The target is sulfite reductase from Hyphomicrobiaceae, possibly a single domain of it.

Target sequence: MPNIITANLLRTGDVVYFAGLNNWVREIGDATVAKDKDELSELEKTAQRDVESQRVISVYAMDVELVDGRPEPRSVRERIRAALGPSV

Starting antibody, heavy-chain then light-chain variable domain, each numbered straight through from its first residue: VH: EVQLVESGGGLVQPGGSLRLSCAASGFTDKLLLMNWVRQAPGKGLEWVSYIIGNSKYTYYADSVKGRFTISRDNAKNSLYLQMNSLRAEDTAVYYCARINIFRYEGDFVFLFDYWGQGTLVTVSS VL: DIVMTQSPLSLPVTPGEPASISCRSSQSLLDYGGLDYLDWYLQKPGQSPQLLIYLVSKRFSGVPDRFSGSGSGTDFTLKISRVEAEDVGVYYCMQHGEDFTFGQGTRLEIK

In silico complex, binder last:
């Protein structure tokens, strides 16, 4: 059950995905994937260290499907966030 | 004056093909999430496929995957459904429908707010 | 593929009495973030569907408080505390945890 970490930028509301310390990306396919619960726990701890410095909010883990090794959203909500970016 | 108008339905033999079109007019906002939804005679709603405005994401119900292809032409505000290898169970009225997406109390809200009149597809010998 | 199963499929009700509609999914709709992606729609005769409840229990703007939703995971319920004549139509649950899937519909009718 692969997971990634997503959030919104505080200032713009832009949808971003965690890809390492100081590296929140706009493209879901570039996000760092946690393949199991232990990896997710480590990824969450690492992402939490960036919250204040990168000014992100609403940080949470989301389920993904791997297509050619790249994460893709599974739910309609997350597909829309990935495709449309910040909400109106 | 807001309209979604489907066309291209008709009678077709099993194994045949049809291409449905949906023309959108009168919309002042983006058509961000467009859908085909079908309703077999006397039955409920069945989602068939959707496409997101940037065409990066297309998705299909398992019952049509591999046989149907959704596409759109944003310059013409048009949505298409190419239906191949048609089967009797594909017989239905096919609706073009828009999902409106907006935030309400911090959550995304999904609303099928505009539907076309439907176009009938009959798959029969 | 997620299958949504509603019961009952037909629901005759005397005005003023309560109504309850069940919706069951073939797999959990709960994501890692704790959200169940389950909405309820009403299709009144001759009209397009309208949103009643989103994310299991949240009433959409303008929906009377006699409508309530509950449940989690795989089992969800829509309740109408006192049915009114304007509530007639077909009620659909819909999941968007993976694509869109509607339940079969529950036709609510006045006896």
């Amino acid at each position: 059950m692969p997971n990634i970490i997503t959030a919104n930028l505080l200032r713009t509301g832009d949808v971003v995905y965690f890809a390492g310390l100081n590296n929140w990306v706009r493209e879901i396919g570039d996000a760092t994937v946690a393949k199991d619960k232990d990896e997710l726990s480590e990824l969450e701890k690492t992402a939490q260290r960036d919250v204040e410095s990168q000014r992100v909010i609403s940080v949470y883990a989301m389920d993904v499907e791997l297509v050619d090794g790249r994460p893709e959203p599974r739910s309609v909500r997350e597909r829309i966030r990935a495709a449309l970016g910040p909400s109106v | 004056e807001v309209q979604l108008v489907e066309s291209g339905g008709g009678l077709v033999q099993p194994g045949g093909s049809l291409r449905l079109s949906c023309a959108a007019s009168g919309f002042t906002d983006k058509l961000l999430l467009m859908n085909w939804v079908r309703q077999a005679p006397g039955k409920g709603l069945e989602w068939v496929s959707y496409i997101i405005g940037n065409s990066k994401y297309t998705y299909y119900a398992d019952s049509v995957k591999g046989r149907f292809t959704i596409s759109r032409d944003n310059a013409k505000n048009s949505l298409y459904l190419q239906m191949n290898s048609l089967r009797a169970e594909d017989t239905a009225v096919y609706y073009c429908a828009r999902i409106n997406i907006f935030r309400y109390e911090g959550d995304f809200v999904f609303l099928f707010d505009y539907w076309g009149q439907g176009t009938l597809v009959t798959v029969s010998s | 593929d997620i299958v949504m199963t509603q019961s009952p499929l037909s629901l005759p009700v005397t005005p003023g009495e309560p109504a309850s509609i069940s919706c069951r999914s073939s797999q959990s709709l709960l994501d890692y973030g704790g959200l169940d992606y389950l909405d309820w729609y009403l299709q009144k005769p001759g009209q397009s569907p309208q949103l009643l409840i989103y994310l299991v229990s949240k009433r959409f703007s303008g929906v009377p408080d006699r409508f309530s939703g509950s449940g989690s995971g795989t089992d969800f319920t829509l309740k109408i505390s006192r049915v009114e004549a304007e509530d007639v139509g077909v009620y659909y649950c819909m999941q968007h945890g993976e694509d869109f899937t509607f339940g079969q519909g529950t036709r609510l009718e006045i006896k």

Every structure and every binding verdict below comes from computation, not from an experiment.

Q: The first reference is the starting design, and the trial is heavy-chain I52F with light-chain Y32T. Position 52 sits in CDR-H2 and position 32 in CDR-L1. The model finds no trustworthy placement for the starting antibody, so the old contacts are unknown. State whether I52F/Y32T is predicted to be favourable or unfavourable for binding.

A: Neither; it looks neutral by prediction, and the reference stays as it was. The variant has no reliable placement either, so there are no contacts from which to draw a reason.

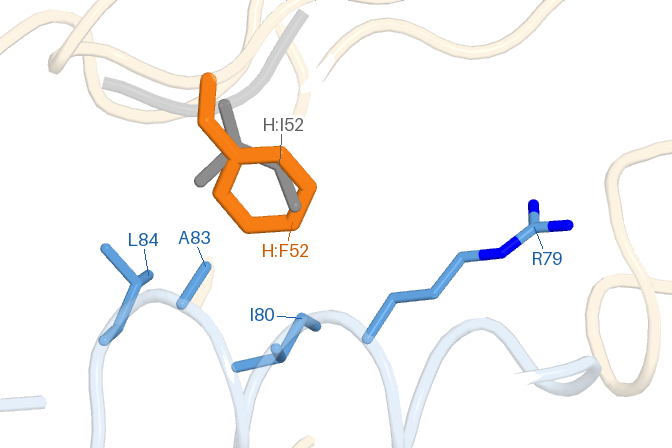
Heavy-chain I52F, with the old side chain in gray, the new one in orange and target residues R79, I80, A83 and L84 in blue. In every panel, a dashed line is a polar contact in that particular model; the text follows the consensus of the predictions, so the two can differ.

Q: Next come heavy-chain L32I in CDR-H1 and light-chain G97Y/F100Y in CDR-L3, again with no dependable view of what the old residues touch. Should this triple change be considered a predicted gain-of-binding variant?

A: No, predicted binding is neutral, and none of the three is kept. The model does now place the antibody. Heavy-chain I32 rests against target L84, light-chain Y100 against V76, and light-chain Y97 against R74, with a hydrogen bond to D63 and a backbone-to-backbone one with S75. Why these contacts bring no predicted gain is unclear.

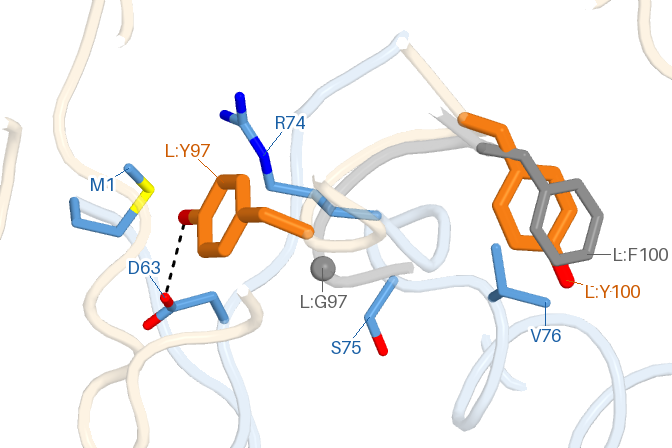
Light-chain G97Y and F100Y, with target residues M1, D63, R74, S75 and V76.

Q: Two heavy-chain mutations arrive together: Y57W in CDR-H2 and F110Y in CDR-H3. The reference is still the starting design, so the old contacts remain unknown. Does Y57W/F110Y confer improved predicted recognition of the target?

A: Yes, predicted recognition improves, and both mutations are carried into a new reference. W57 lies against target I28, P73, A82 and A83, while Y110 covers V76, R77 and I80. Large aromatic side chains probably suit this mostly greasy surface, though the trial cannot divide the credit between them.

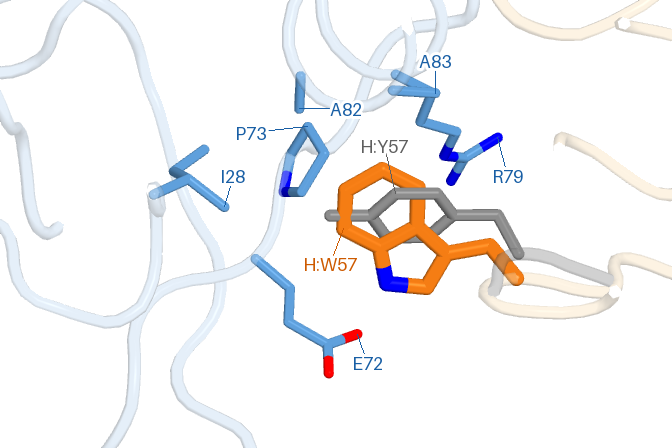
Heavy-chain Y57W, with target residues I28, E72, P73, R79, A82 and A83.

Q: Now heavy-chain L33R in CDR-H1 joins heavy-chain Y50R in CDR-H2. In the reference, L33 nestles against target I80, and Y50 contacts V76 and R79, with a hydrogen bond to R79. May I ask whether the L33R/Y50R variant is predicted to bind the target less or more avidly than the reference?

A: Far less avidly, by prediction, so the reference is unchanged. The model no longer offers a believable placement. A likely reason is charge: two added arginines would bring positive charge to a site that already holds R79. The pair was tried only together.

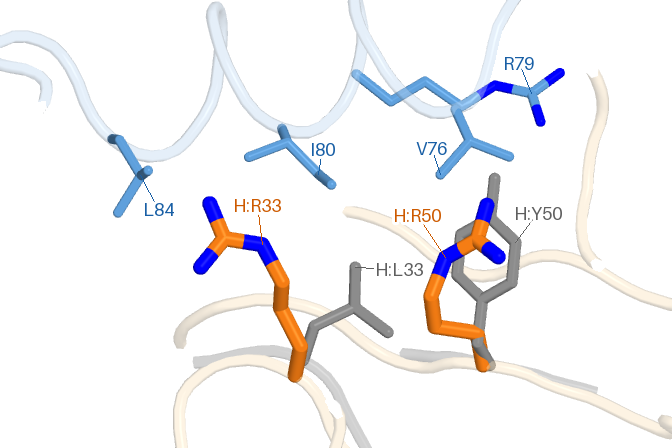
Heavy-chain L33R and Y50R, laid onto the earlier design's pose, with target residues V76, R79, I80 and L84.

Q: Light-chain H96A trims a residue in CDR-L3 that only grazes target V76. Would the binder be expected to bind better or worse after H96A?

A: Better, by prediction, and A96 joins the reference. The alanine makes the same glancing contact with V76 as the histidine did. Elsewhere, heavy-chain W57 picks up a hydrogen bond to target E72, but the contacts at position 96 itself don't explain the gain.

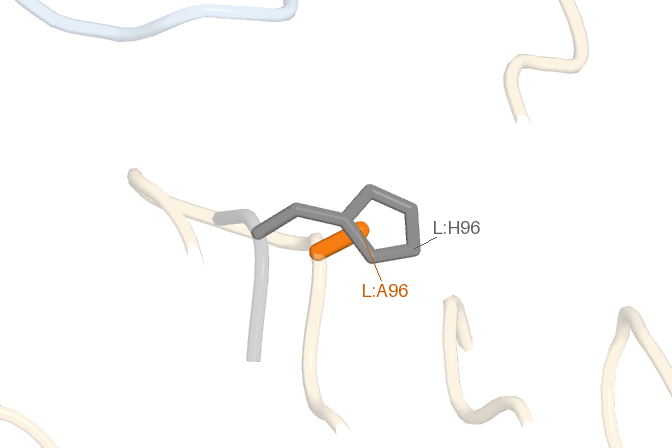
Light-chain H96A, where no target residue is close enough to be drawn.

Q: Heavy-chain I52L returns to CDR-H2, where I52 leans on target R79. State whether I52L is predicted to be favourable or unfavourable for binding.

A: Neither; the prediction is neutral, and I52 stays. L52 keeps the contact with R79 and adds A83, while heavy-chain F108 reaches G85. Leucine and isoleucine are similar in size and greasiness, which probably explains the small effect.

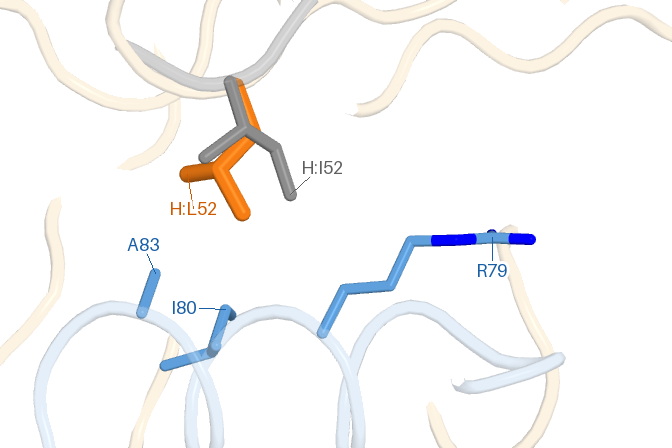
Heavy-chain I52L, with target residues R79, I80 and A83.

Q: Light-chain Y32F removes a single hydroxyl in CDR-L1. Y32 packs against target Y60 and hydrogen-bonds to the backbone of A61. Should Y32F be considered a predicted gain-of-binding variant?

A: No, predicted binding is neutral, and Y32 remains. Both old contacts go, but the backbone of F32 forms a hydrogen bond to R77, and heavy-chain Y59 gains one to R79. These new contacts may offset the lost ones.

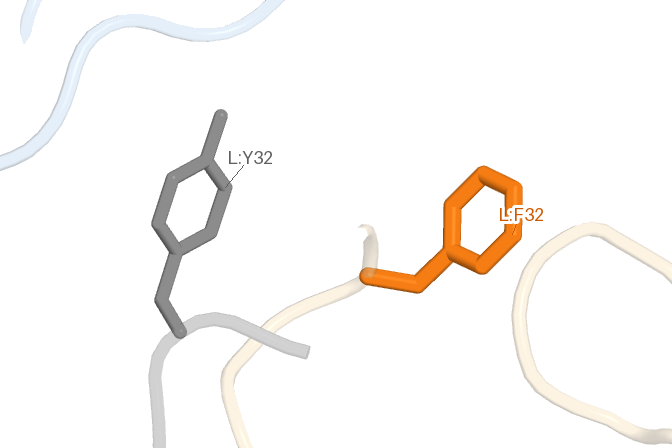
Light-chain Y32F, with the old binder laid onto the new pose and no target residue close enough to be drawn.

Q: Heavy-chain Y110Q changes the CDR-H3 tyrosine that covers target V76, R77 and I80. Does Y110Q confer improved predicted recognition of the target?

A: No, predicted recognition worsens, and Y110 stays. Q110 keeps only I80. Heavy-chain Y59 gains a hydrogen bond to R79, but the one from W57 to E72 disappears. A polar, non-aromatic side chain probably covers this patch less well.

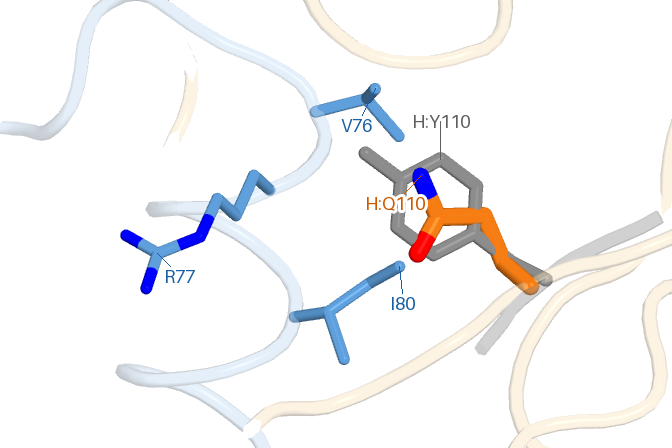
Heavy-chain Y110Q, with target residues V76, R77 and I80.

Q: Heavy-chain Y110N tests the same tyrosine, with its contacts to target V76, R77 and I80, against a still shorter polar residue. May I ask whether the Y110N variant is predicted to bind the target less or more avidly than the reference?

A: Less avidly, by prediction, so Y110 is kept. As with glutamine, only the I80 contact survives, and heavy-chain Y59 again gains a hydrogen bond to R79. The loss of the broad aromatic ring is the likely cause.

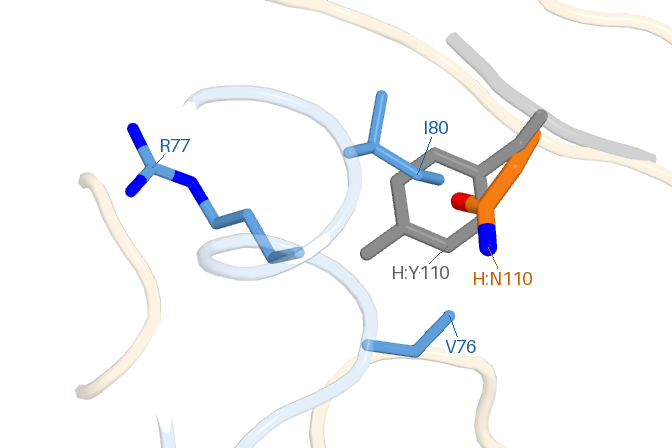
Heavy-chain Y110N, with target residues V76, R77 and I80.

Q: Three mutations remove charge: heavy-chain R103Q/D107N in CDR-H3 and light-chain D99L in CDR-L3. R103 only brushes target N8 and G13, whereas D107 forms a salt bridge with R77 and D99 one with R79. Would the binder be expected to bind better or worse after all three?

A: Much worse, by prediction, and all three are dropped. No credible placement remains. Losing two acids that face target arginines is a plausible reason, though the trial doesn't show which mutation matters most.

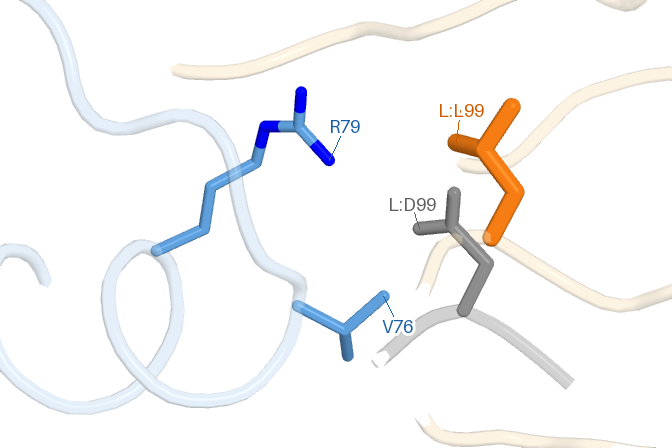
Light-chain D99L, with target residues V76 and R79.

Q: Light-chain F100T replaces a CDR-L3 phenylalanine that packs on target V76. State whether F100T is predicted to be favourable or unfavourable for binding.

A: Strongly unfavourable, by prediction, so F100 stays. T100 has no lasting contact with the target. Light-chain Y37 gains a hydrogen bond to R77, but heavy-chain W57 loses its bond to E72 and heavy-chain F108 its packing on I80. Threonine is probably too small and too polar to replace the ring against V76.

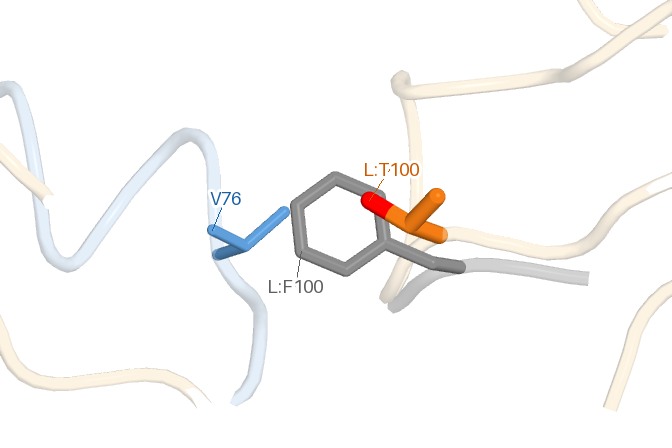
Light-chain F100T, with target residue V76.

Q: Heavy-chain F108I in CDR-H3 is paired with light-chain Y32A in CDR-L1. F108 packs on target I80, R81 and L84; Y32 packs on Y60 and hydrogen-bonds to the backbone of A61. Should F108I/Y32A be considered a predicted gain-of-binding variant?

A: No, predicted binding is neutral, and neither mutation is kept. I108 holds only R81, and A32 just grazes Y60 and A61. Heavy-chain Y50 loses its packing on R79 and D107 its salt bridge with R77, while light-chain G97 gains a backbone-to-backbone hydrogen bond with V76. So many losses would suggest a drop, and the contacts don't explain its absence.

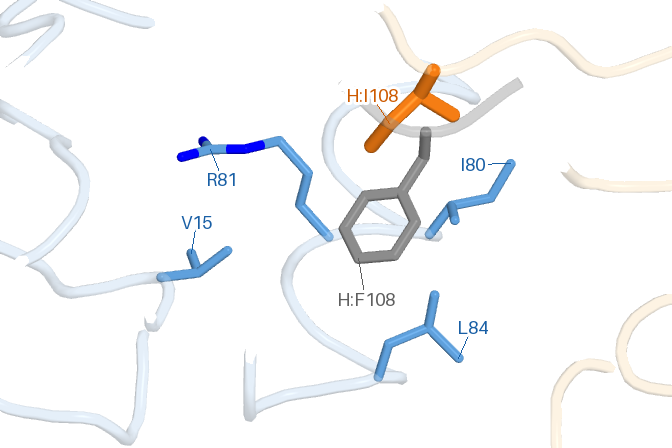
Heavy-chain F108I, with target residues V15, I80, R81 and L84.

Q: Three heavy-chain mutations come next: K56R and W57F in CDR-H2, and N100K in CDR-H3. K56 only skims target E27, and N100 has no lasting contact. W57 packs on P73, R79, A82 and A83 and hydrogen-bonds to E72. Does K56R/W57F/N100K confer improved predicted recognition of the target?

A: No; predicted recognition is unaffected, and the reference stands. R56 forms a salt bridge with E27, F57 keeps all the packing but not the hydrogen bond, and K100 still touches nothing steadily. The new salt bridge may balance the lost hydrogen bond.

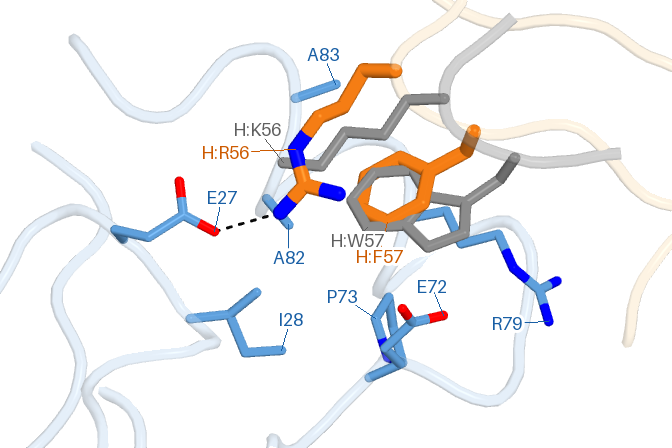
Heavy-chain W57F and K56R, with target residues E27, I28, E72, P73, R79, A82 and A83.

Q: Heavy-chain D107M isolates one CDR-H3 acid, the partner of target R77 in a salt bridge. May I ask whether the D107M variant is predicted to bind the target less or more avidly than the reference?

A: Less avidly, by prediction, so D107 stays. M107 hardly meets R77, although light-chain Y32 gains packing on S58. An uncharged methionine cannot form the salt bridge, which probably accounts for the drop.

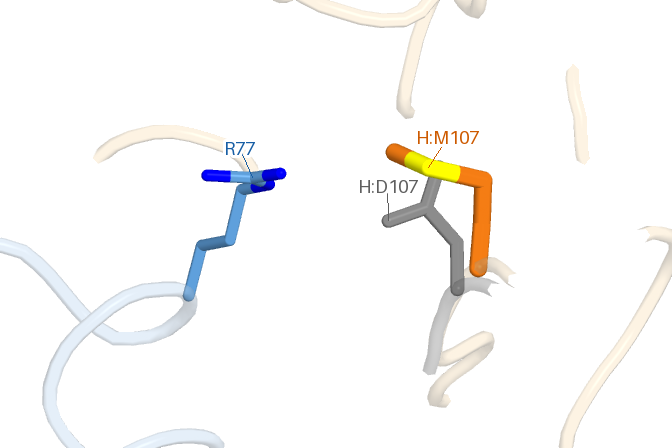
Heavy-chain D107M, with target residue R77.

Q: Heavy-chain I101Y enlarges a CDR-H3 residue that packs on target I80. Would the binder be expected to bind better or worse after I101Y?

A: Neither; predicted binding should be similar, and I101 is retained. Y101 keeps I80 and adds L84. Around it, heavy-chain I52 reaches A83, while heavy-chain Y59 and light-chain Y37 gain hydrogen bonds to R79 and R77. Against that, heavy-chain Y50 loses its packing on V76 and R79, and W57 its bond to E72. Gains and losses may roughly cancel.

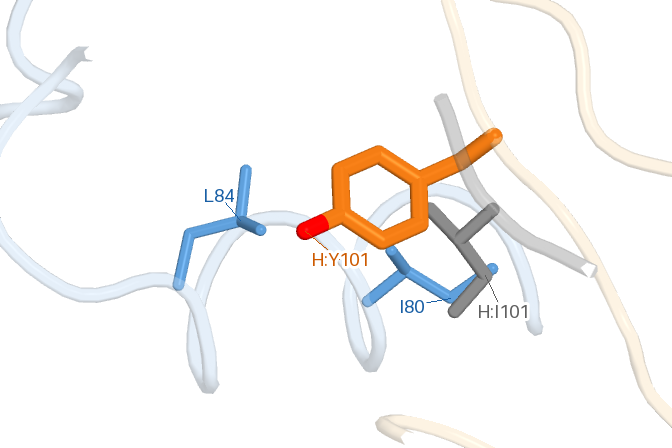
Heavy-chain I101Y, with target residues I80 and L84.

Q: Heavy-chain Y110L puts a greasy but non-aromatic residue where Y110 packs on target V76, R77 and I80. State whether Y110L is predicted to be favourable or unfavourable for binding.

A: Unfavourable, by prediction, and Y110 stays. L110 touches the same three residues, so the contact list alone doesn't explain the loss. Nearby, heavy-chain I52 gains I80, the backbone of F108 hydrogen-bonds to R77, and W57 exchanges its hydrogen bond to E72 for packing. The missing aromatic ring is a possible reason.

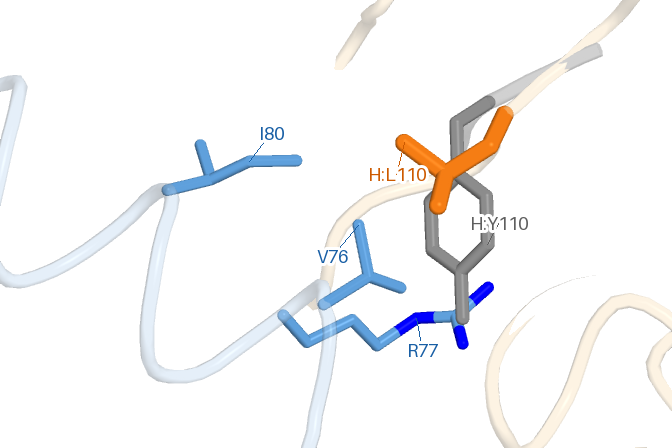
Heavy-chain Y110L, with the old binder laid onto the new pose and target residues V76, R77 and I80.

Q: This trial combines heavy-chain N54K in CDR-H2 with light-chain G33D in CDR-L1 and E98Y in CDR-L3. None of the three old residues has a lasting contact with the target. Should N54K/G33D/E98Y be considered a predicted gain-of-binding variant?

A: Yes, it is predicted to gain binding, and all three mutations enter the new reference. D33 forms a salt bridge with R77, and Y98 packs on R74 and S75, while K54 still touches nothing steadily. Heavy-chain I52 now reaches A83 and L84, and F108 reaches R77, though Y50 loses its packing on V76 and R79 and W57 its bond to E72. An acid facing an arginine is a likely help, but the three weren't separated.

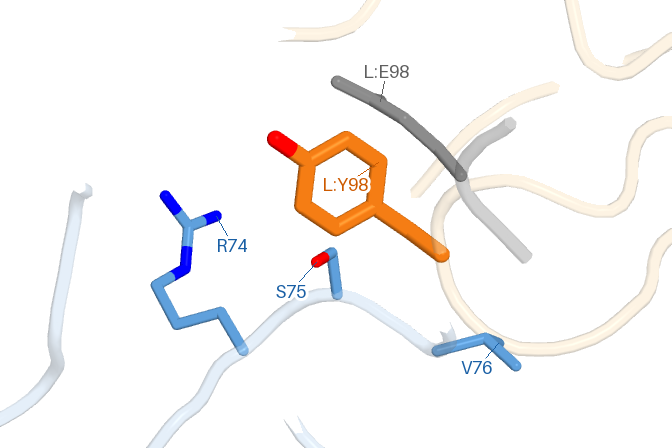
Light-chain E98Y, with target residues R74, S75 and V76.

Q: Heavy-chain Y59R in CDR-H2 and Y110I in CDR-H3 come with light-chain Y32D in CDR-L1. Y59 packs on target R79, Y110 on V76, R77 and I80, and Y32 on Y60 and M62. Does Y59R/Y110I/Y32D confer improved predicted recognition of the target?

A: No, predicted recognition worsens, and none of the three is kept. R59 forms a salt bridge with E65 but sits close to the like charge of R79. I110 keeps its three contacts, and D32 only grazes A61 and R77. Heavy-chain W57 and Y50 gain some contacts, but the salt bridge from D107 to R77 is lost. That loss may contribute, though no single mutation can be blamed.

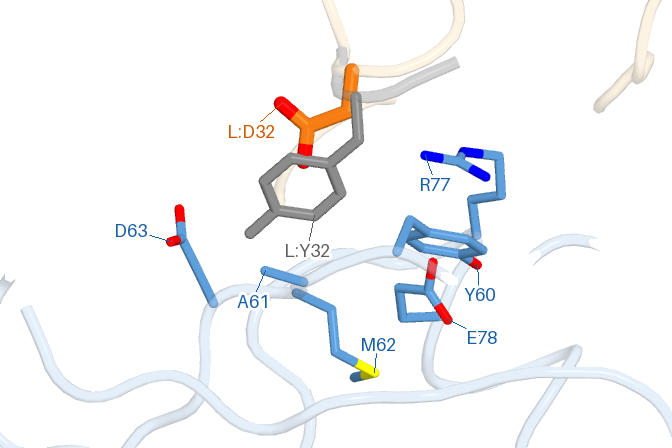
Light-chain Y32D, with target residues Y60, A61, M62, D63, R77 and E78.

The best design overall is therefore the one carrying heavy-chain Y57W/F110Y/N54K and light-chain H96A/G33D/E98Y. It is predicted to bind far better than the starting antibody, and its modelled placement earns moderate confidence.

Final design, heavy-chain then light-chain: VH: EVQLVESGGGLVQPGGSLRLSCAASGFTDKLLLMNWVRQAPGKGLEWVSYIIGKSKWTYYADSVKGRFTISRDNAKNSLYLQMNSLRAEDTAVYYCARINIFRYEGDFVYLFDYWGQGTLVTVSS VL: DIVMTQSPLSLPVTPGEPASISCRSSQSLLDYDGLDYLDWYLQKPGQSPQLLIYLVSKRFSGVPDRFSGSGSGTDFTLKISRVEAEDVGVYYCMQAGYDFTFGQGTRLEIK

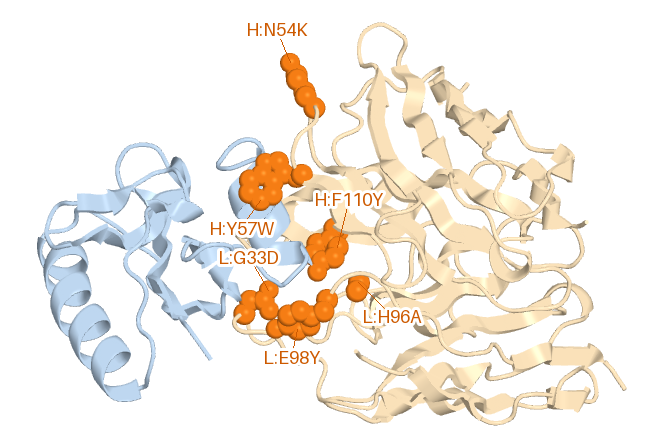
The whole final complex, with the target in pale blue, the binder in pale orange and the side chains that differ from the start as orange spheres.

What does this target want from a binder? The predictions favor a greasy, partly aromatic surface with acids placed to meet arginines. The clearest position is heavy-chain 110, where tyrosine covers V76, R77 and I80: glutamine, asparagine and leucine each rank worse alone, and isoleucine does so in company. Light-chain 100 favors an aromatic ring against V76, since threonine is heavily penalized. At heavy-chain 57, a large aromatic residue suits P73, A82 and A83, though tryptophan's gain came jointly with Y110 and phenylalanine was neutral in a group.

Heavy-chain D107 is worth keeping opposite R77, as the methionine trial suggests, although one neutral variant lost that salt bridge too. Light-chain D99 opposite R79 and D33 opposite R77 fit the same logic, but neither was tested alone. Heavy-chain 52 and 101 need greasy contact more than one exact shape, and light-chain 32 tolerates several changes. Alanine at light-chain 96 is favored for reasons the contacts don't show.

What the predictions warn against is new positive charge near R77 and R79, especially at heavy-chain 33 and 50, and small or polar replacements for the key aromatic residues.